# Side-chain replacements in a nanobody against N(4)-acetylcytidine amidohydrolase

A loop phenylalanine distinguished this site on bacterial N(4)-acetylcytidine amidohydrolase: all three complementarity-determining regions (CDRs) of the starting nanobody converged on it. Around it lay acidic residues and a partly hydrophobic helical surface. All structures and binding outcomes described here were predicted by computer, and none was measured.

Target sequence: MSQSEITFFQRFEADILLGKKTITIRDESEKDYVPNSVVQVSTYEEGRWFCELKIQSVNAIKFSELSDFHATQENMTLSELKDIIQDIYPNIEKLYVISYEFIG

Starting nanobody: QLQLQESGPGLVKPSETLSLTCTVSGGSISSRFYYWGWIRQPPGKGLEWIGHIDHDGDTIYNPSLENRVTISVDTSKNQFSLKLSSVTAADTAVYYCARDALIRASRDSPAYRGQGTLVTVSS

Here is the predicted structure of the unmutated complex.
Amino acid sequence: MSQSEITFFQRFEADILLGKKTITIRDESEKDYVPNSVVQVSTYEEGRWFCELKIQSVNAIKFSELSDFHATQENMTLSELKDIIQDIYPNIEKLYVISYEFIG
Amino acid sequence: QLQLQESGPGLVKPSETLSLTCTVSGGSISSRFYYWGWIRQPPGKGLEWIGHIDHDGDTIYNPSLENRVTISVDTSKNQFSLKLSSVTAADTAVYYCARDALIRASRDSPAYRGQGTLVTVSS
């Protein structure tokens, strides 16, 4: 069964609606999104629905393949992004980049 | 290595204020990359997010609790706290302080959290 819902912290809502945040980086537990499907988006904090996104791709990448693009999407430097990912996911080798488009 | 330690009374009377402190070691509460928050688990139920605070002191609370909740930070002690007013038996739960990274928002895989402390509301 593909996932049809996704959550973000409320602070990202504006950037998602403006098309400034177009990816999210998740671990294996959140990889099951289908390209071209539409997902319902809610805030993590309140569970409040705020938009629909069309999934464009779900790409597995190695930790070593994180780039300035990924870091910019998270509003930090690449060094900061790598440090945070290793802190929350020690010894992680594979991440999933979910790309999406705001549709309404 | 990060450690989060809850402290506070384990027994609180109805209508009073539940007050807990989380002491953070092995990390800085002033980091702009993390939220510092509280979650709880009532007996036999799932985890319930209470709220969180960022490095600037900005808070977001669970709407069902927001009228009774205050979360604050004391950067000089590297601590943050929870106050939940007007408690009833429904507020009996294991309370956890937690750190959540800004890049992650999953309810199925909770943030890094302490061991938890049981707070019982009883007369």

Residues were numbered sequentially along each chain, not by an antibody scheme. Each candidate was built from and compared with the template, the best design up to that point.

## Candidate 1: F33N, I60L, S106D and D108T

Binder Phe33 in CDR1 lay against target Met76, Glu80 and Ile84, and Ile60 in CDR2 against target Gln10 and Glu45. In CDR3, Ser106 grazed target Glu30 and Tyr44, while Asp108 had no regular partner. Replacing all four made predicted affinity much lower. The nanobody could no longer be placed reliably, leaving no contacts to interpret, although a polar asparagine plausibly suited the hydrophobic patch poorly.

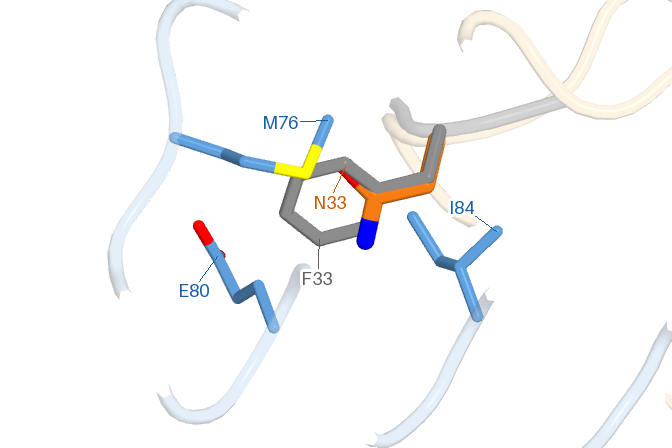
F33N beside target Met76, Glu80 and Ile84, with the old side chain gray, the new one orange and target residues blue. Dashes in these pictures mark polar contacts in a single prediction; a bond that most other predictions lack is treated as absent in the text.

## Candidate 2: R32G

Arg32 in CDR1 formed a salt bridge with target Glu80. With glycine in its place, the modelled interaction got weaker. Gly32 made no lasting contact, so the lost charge pair was the likely cause, perhaps together with greater loop flexibility.

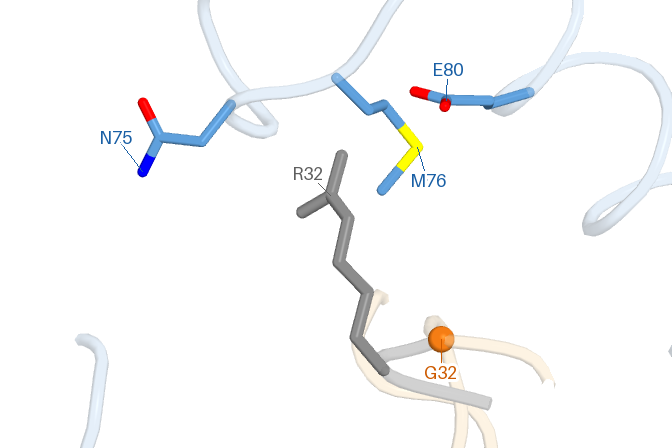
R32G with target Asn75, Met76 and Glu80.

## Candidate 3: R104Q

Arg104 in CDR3 rested on target Tyr89 and hydrogen-bonded to it. Its replacement by glutamine was predicted to be deleterious. The shorter, neutral side chain touched target Ile88 instead, which apparently did not compensate for leaving the tyrosine.

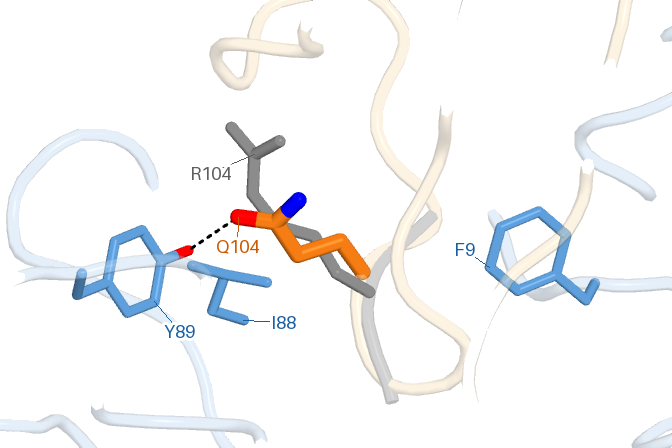
R104Q with target Phe9, Ile88 and Tyr89.

## Candidate 4: L102I

Leu102 in CDR3, which lay against target Arg11, was exchanged for its isomer. Predicted affinity increased, and this candidate became the template. Ile102 kept the same partner, while neighbouring Ile103 lost contact with target Ile85. The contacts did not explain the gain, though branching nearer the backbone may have favored a suitable loop shape.

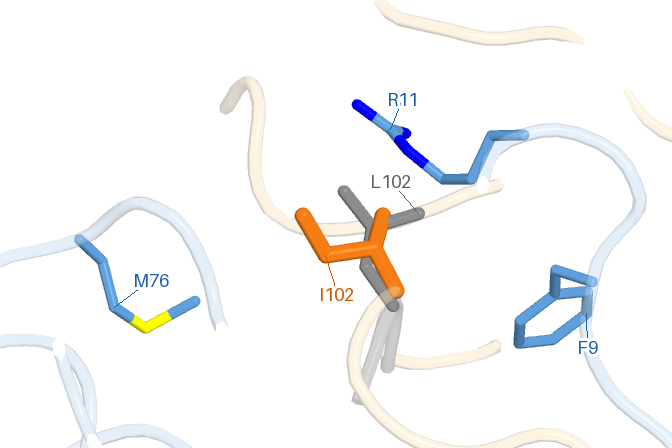
L102I with target Phe9, Arg11 and Met76.

## Candidate 5: Y34V, R99V, A101W and D108H

Binder Tyr34 and Arg99 both engaged target Asp87, by a hydrogen bond and a salt bridge respectively. Ala101 touched target Ile88, and Asp108 now brushed target Gln3. Together the four replacements lowered predicted affinity.

Neither valine held on to the target. Trp101 spread over target Ile84, Asp87 and Ile88, His108 met target Glu30, and Ile103 regained target Ile85. The added packing probably failed to offset the loss of both polar bonds to the aspartate.

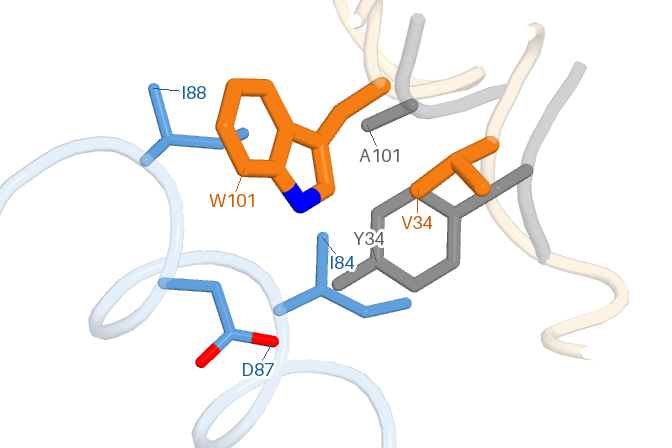
A101W and Y34V with target Ile84, Asp87 and Ile88.

## Candidate 6: Y35R

In the template, Tyr35 of CDR1 contacted target Phe9 and Arg11 and hydrogen-bonded to the latter. Arginine here made the modelled interaction much weaker, and no dependable binding geometry emerged. It removed an aromatic neighbour of target Phe9 and may have brought a repelling positive charge toward target Arg11.

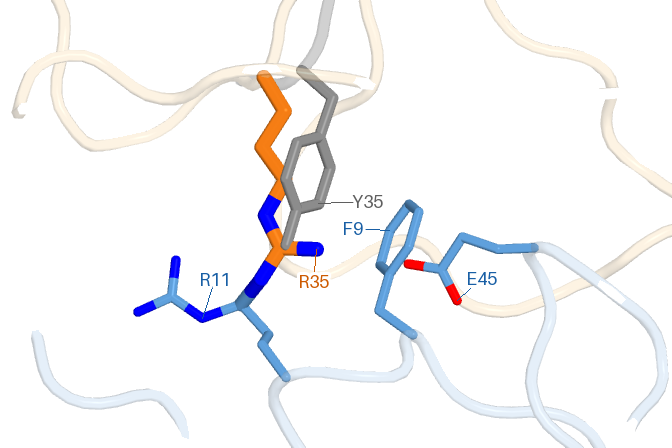
Y35R with target Phe9, Arg11 and Glu45.

## Candidate 7: I60E, I102L and R104K

Binder Ile60 touched target Gln10 and Glu45, and Ile102 touched target Arg11. Arg104 held target Tyr89 and, in this template, also formed a salt bridge with target Glu30. Predicted affinity decreased when the three were replaced.

Glu60 put a negative charge near target Glu45, and Lys104 lay on target Ile88 and Tyr89 without arginine's polar bonds. Leu102 kept its contact but undid the earlier favorable replacement. Any of the three could have contributed.

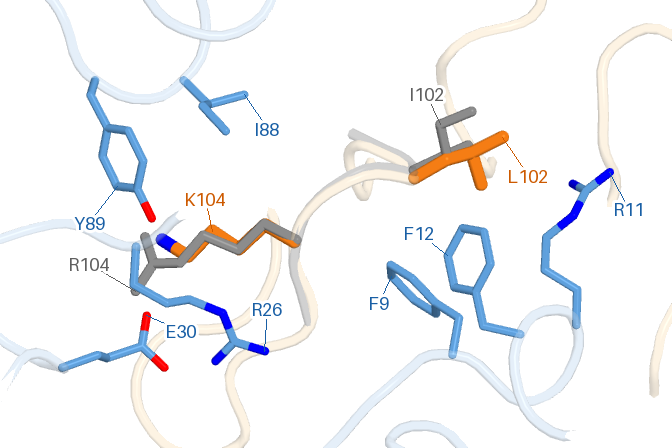
R104K and I102L with target residues including Arg11, Glu30, Ile88 and Tyr89.

## Candidate 8: I60Y, D100Y, R104I and A105G

Binder Ile60 (on target Gln10 and Glu45) and Arg104 (on target Glu30 and Tyr89) were replaced along with Asp100, which touched target Phe9, and Ala105. The alanine sat among target Phe8, Phe9 and Tyr44, its backbone hydrogen-bonded to target Thr7. The combination was predicted to be deleterious.

Tyr100 added packing and a hydrogen bond with target Tyr44, and Pro110 reached target Tyr89. However, Tyr60 only skimmed target Glu45, Gly105 kept just the backbone bond, and Tyr35 no longer packed against target Arg11. Ile104 touched target Ile88 and Tyr89 without polar bonds, a likely cost given the result for R104Q.

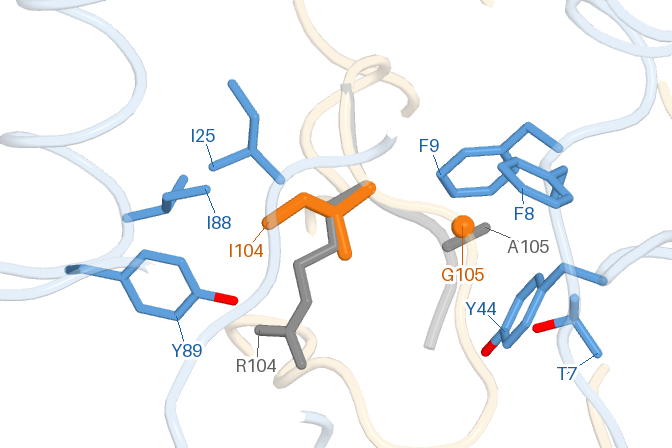
A105G and R104I with target residues including Thr7, Phe9, Tyr44, Ile88 and Tyr89.

## Candidate 9: R104E

This replacement reversed the charge of binder Arg104, the partner of target Glu30 and Tyr89. Predicted affinity was lower than the template's. Glu104 lay against target Phe8, Phe12 and Arg26 but formed no salt bridge or hydrogen bond. Ile102 gained a backbone hydrogen bond to target Arg11 and contact with target Met76, while Ala105 left target Tyr44. A carboxylate without bonding partners was probably a poor exchange for arginine's interactions.

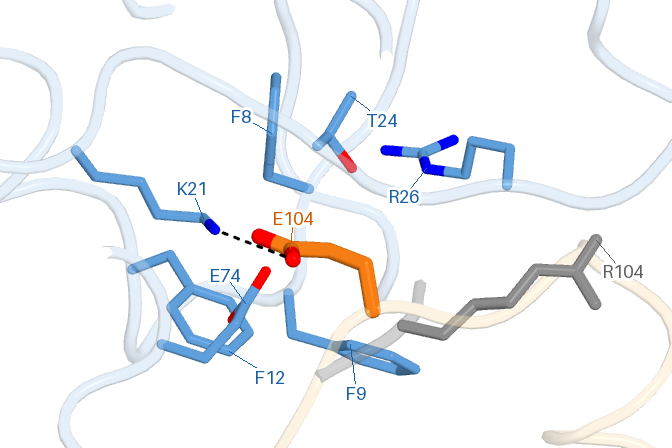
R104E with target residues including Phe8, Phe12, Lys21 and Arg26.

## Candidate 10: I60Y, D100W, A105G and D108N

Binder Ile60 contacted target Gln10 and Glu45, Asp100 target Phe9, and Ala105 target Thr7, Phe8, Phe9 and Tyr44; Asp108 only just reached target Gln3. With these four replaced, the modelled interaction got stronger, and all four replacements entered the template.

Trp100 lay against target Phe9 and Tyr44 and hydrogen-bonded to the tyrosine, which framework Trp49 now also touched. Tyr60 rested on target Glu45, Gly105 retained the backbone bond to target Thr7, and Asn108 had no consistent partner. Aromatic packing by Trp100 plausibly helped, but was not tested alone. Candidate 8 had made similar contacts through Tyr100 while also giving up Arg104, which may explain the difference.

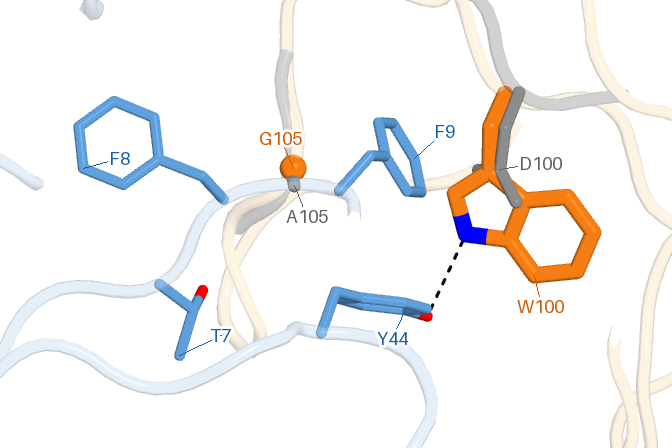
A105G and D100W with target Thr7, Phe8, Phe9 and Tyr44.

## Candidate 11: Y35K, D54Y and R99H

Binder Tyr35 touched target Phe9 and hydrogen-bonded to target Arg11, Arg99 paired with target Asp87, and Asp54 in CDR2 made no persistent contact. Predicted affinity decreased sharply on replacing them, and the complex was too uncertain to interpret. A positive charge at position 35 was again suspect, although the probable loss of the Arg99 salt bridge could also have mattered.

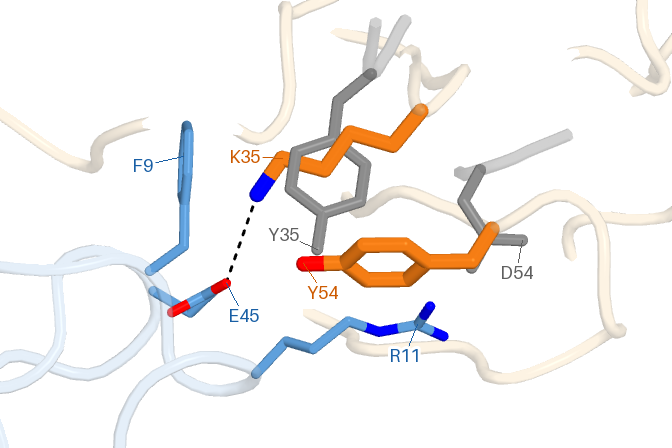
Y35K and D54Y with target Phe9, Arg11 and Glu45.

## Candidate 12: I29V, F33L and R104E

Ile29 in CDR1 had no stable contact, Phe33 covered target Met76, Glu80 and Ile84, and Arg104 was bonded to target Tyr89. The three replacements together were predicted to be beneficial and were carried forward.

Val29 stayed out of the interface, and Leu33 kept target Glu80 and Ile84. Glu104 now formed a salt bridge with target Lys21, hydrogen bonds to target Thr24 and the Ile25 backbone, and a backbone-to-backbone bond with target Phe9. Nearby, Ser106 gained target Arg26, Asn108 bonded to target Ser29, and Ile103 traded target Ile88 for Ile85.

This network probably outweighed the glutamate's closeness to target Glu74. The same residue had found no such partners in candidate 9. Gly105 may have freed the loop to reach them, but several other positions also differed.

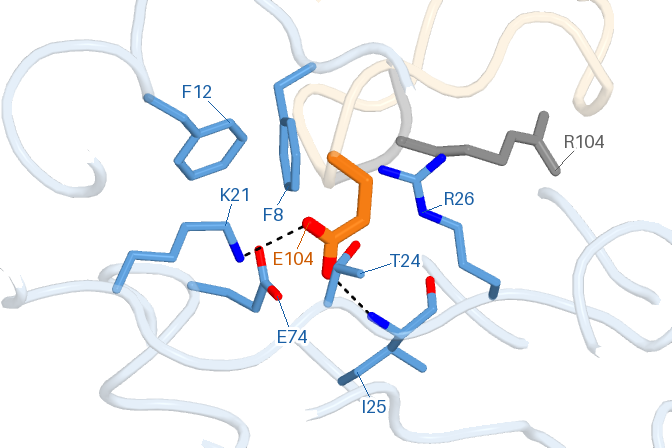
R104E with target residues including Lys21, Thr24, Ile25 and Glu74.

## Candidate 13: S31N

Ser31 in CDR1 had no sustained contact with the target. Asparagine was predicted to be neutral, and the template was retained. Asn31 likewise found no partner, as expected for a position outside the interface. Binder Glu66 came near the like-charged target Glu46 at no evident cost.

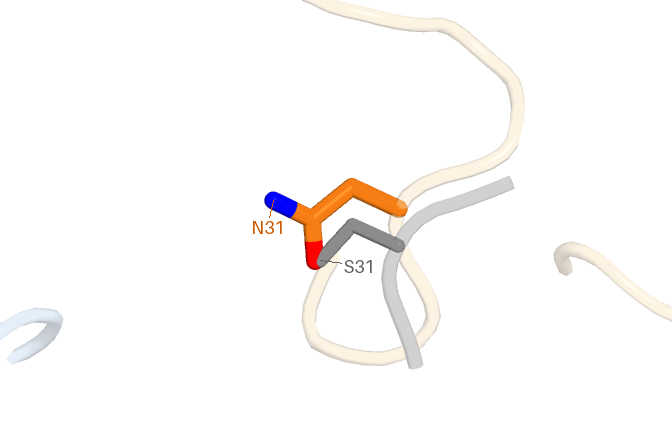
S31N, with no target residue near enough to be drawn.

## Candidate 14: Y34R, Y35L, E104D and G105L

Binder Tyr34 bonded to target Asp87, Tyr35 touched target Phe9, Glu104 held the network around target Lys21, and the Gly105 backbone bonded to target Thr7. The four replacements were predicted to be strongly deleterious.

Arg34 paired with target Asp87, Leu35 still touched target Phe9, and Asp54 gained a salt bridge with target Arg11. The shorter Asp104 kept target Lys21 and Thr24 and remained near target Glu74, but lost the bonds to the target backbone. Leu105 made only glancing contacts and lost its hydrogen bond, while Ser106 and Asn108 shed contacts with target Arg26, Ser29 and Glu30. A shorter acid beside a bulkier neighbour probably unseated this stretch of CDR3, though no replacement was isolated.

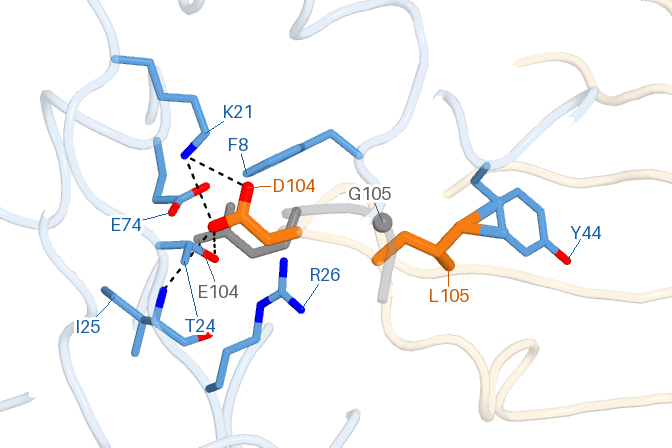
E104D and G105L with target residues including Phe8, Lys21, Thr24 and Arg26.

## Candidate 15: E104R

Binder Glu104, bonded to target Phe9, Lys21, Thr24 and Ile25, was returned to arginine. The modelled interaction got weaker. Arg104 recovered its bonds to target Glu30 and Tyr89 but lay close to the positive target Arg26, which Ser106 no longer touched. Ile103 gained target Met76 and Ile88. This single reversal showed that glutamate itself was favored in this template, presumably for its polar network.

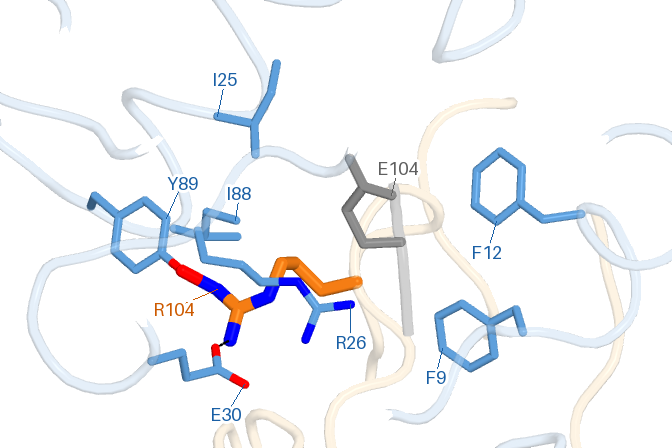
E104R with target residues including Arg26, Glu30 and Tyr89.

## Candidate 16: Y34F, I103P and S106F

Binder Tyr34 hydrogen-bonded to target Asp87, and Ile103 sat against target Glu74, Ile84 and Ile85. Ser106 touched target Arg26 and bonded to target Glu30. Predicted affinity was far lower after their replacement, and no reliable bound arrangement was found. Two hydrogen-bonding hydroxyls were removed and proline may have distorted CDR3, but these effects could not be separated.

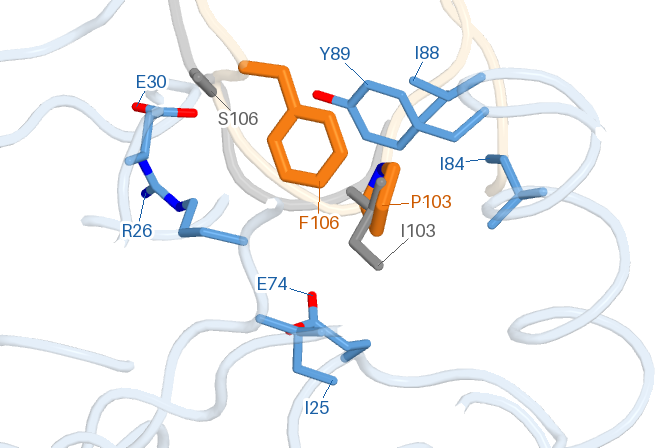
I103P and S106F with target residues including Arg26, Glu30, Glu74 and Ile84.

## Candidate 17: E104I

Isoleucine replaced binder Glu104, the partner of target Phe9, Lys21, Thr24 and Ile25. Predicted affinity decreased. Ile104 lay on target Ile88 and Tyr89, Ile103 gained target Met76, and Arg107 lost target Thr7. Hydrophobic contact apparently could not substitute for the salt bridge and hydrogen bonds.

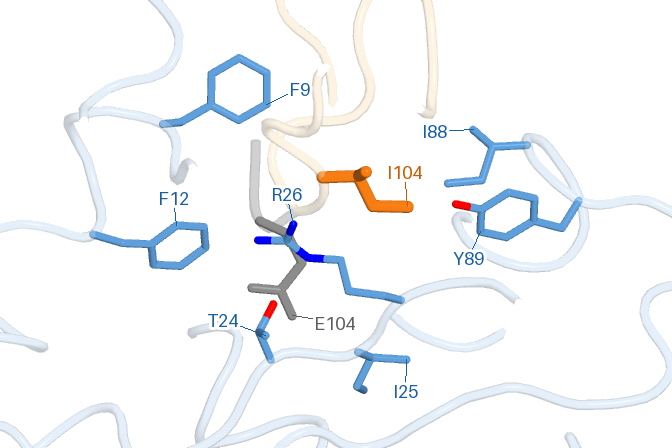
E104I with target residues including Thr24, Ile25, Ile88 and Tyr89.

## The resulting design

Candidate 12 was the best overall, with a confidently modelled interface and much higher predicted affinity than the starting nanobody. It carried I29V, F33L, I60Y, D100W, L102I, R104E, A105G and D108N.

Final sequence: QLQLQESGPGLVKPSETLSLTCTVSGGSVSSRLYYWGWIRQPPGKGLEWIGHIDHDGDTYYNPSLENRVTISVDTSKNQFSLKLSSVTAADTAVYYCARWAIIEGSRNSPAYRGQGTLVTVSS

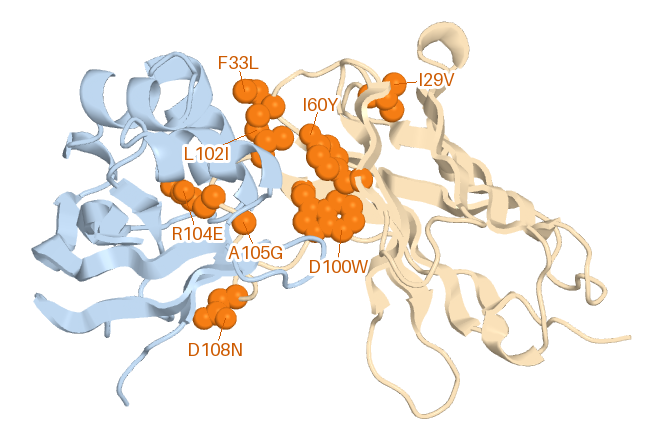
The whole final complex, with the target pale blue, the binder pale orange and side chains that differ from the start as orange spheres.

## What the predictions favored

Around target Phe9 and Tyr44, the predictions favored aromatic binder residues, namely Tyr35 and, as part of a combined replacement, Trp100. Along the helical surface they favored polar partners for the acids, with binder Arg32 facing target Glu80, and binder Tyr34 and Arg99 facing target Asp87. Hydrophobic side chains at binder positions 33 and 103 covered target Ile84, and isoleucine was preferred to leucine at 102.

The preference at binder position 104 depended on its surroundings. Arginine was favored in the earlier templates, but glutamate was preferred once it could reach target Lys21, Thr24 and the Ile25 backbone, in a design that had glycine at 105.

The predictions argued against a positive charge at binder position 35, removal of the Arg32 salt bridge, and uncharged side chains at 104. Less certainly, since these appeared only in combinations, they disfavored an acid at 60 beside target Glu45, asparagine at 33, loss of the partners of target Asp87, proline at 103, and bulky residues at 105 or 106.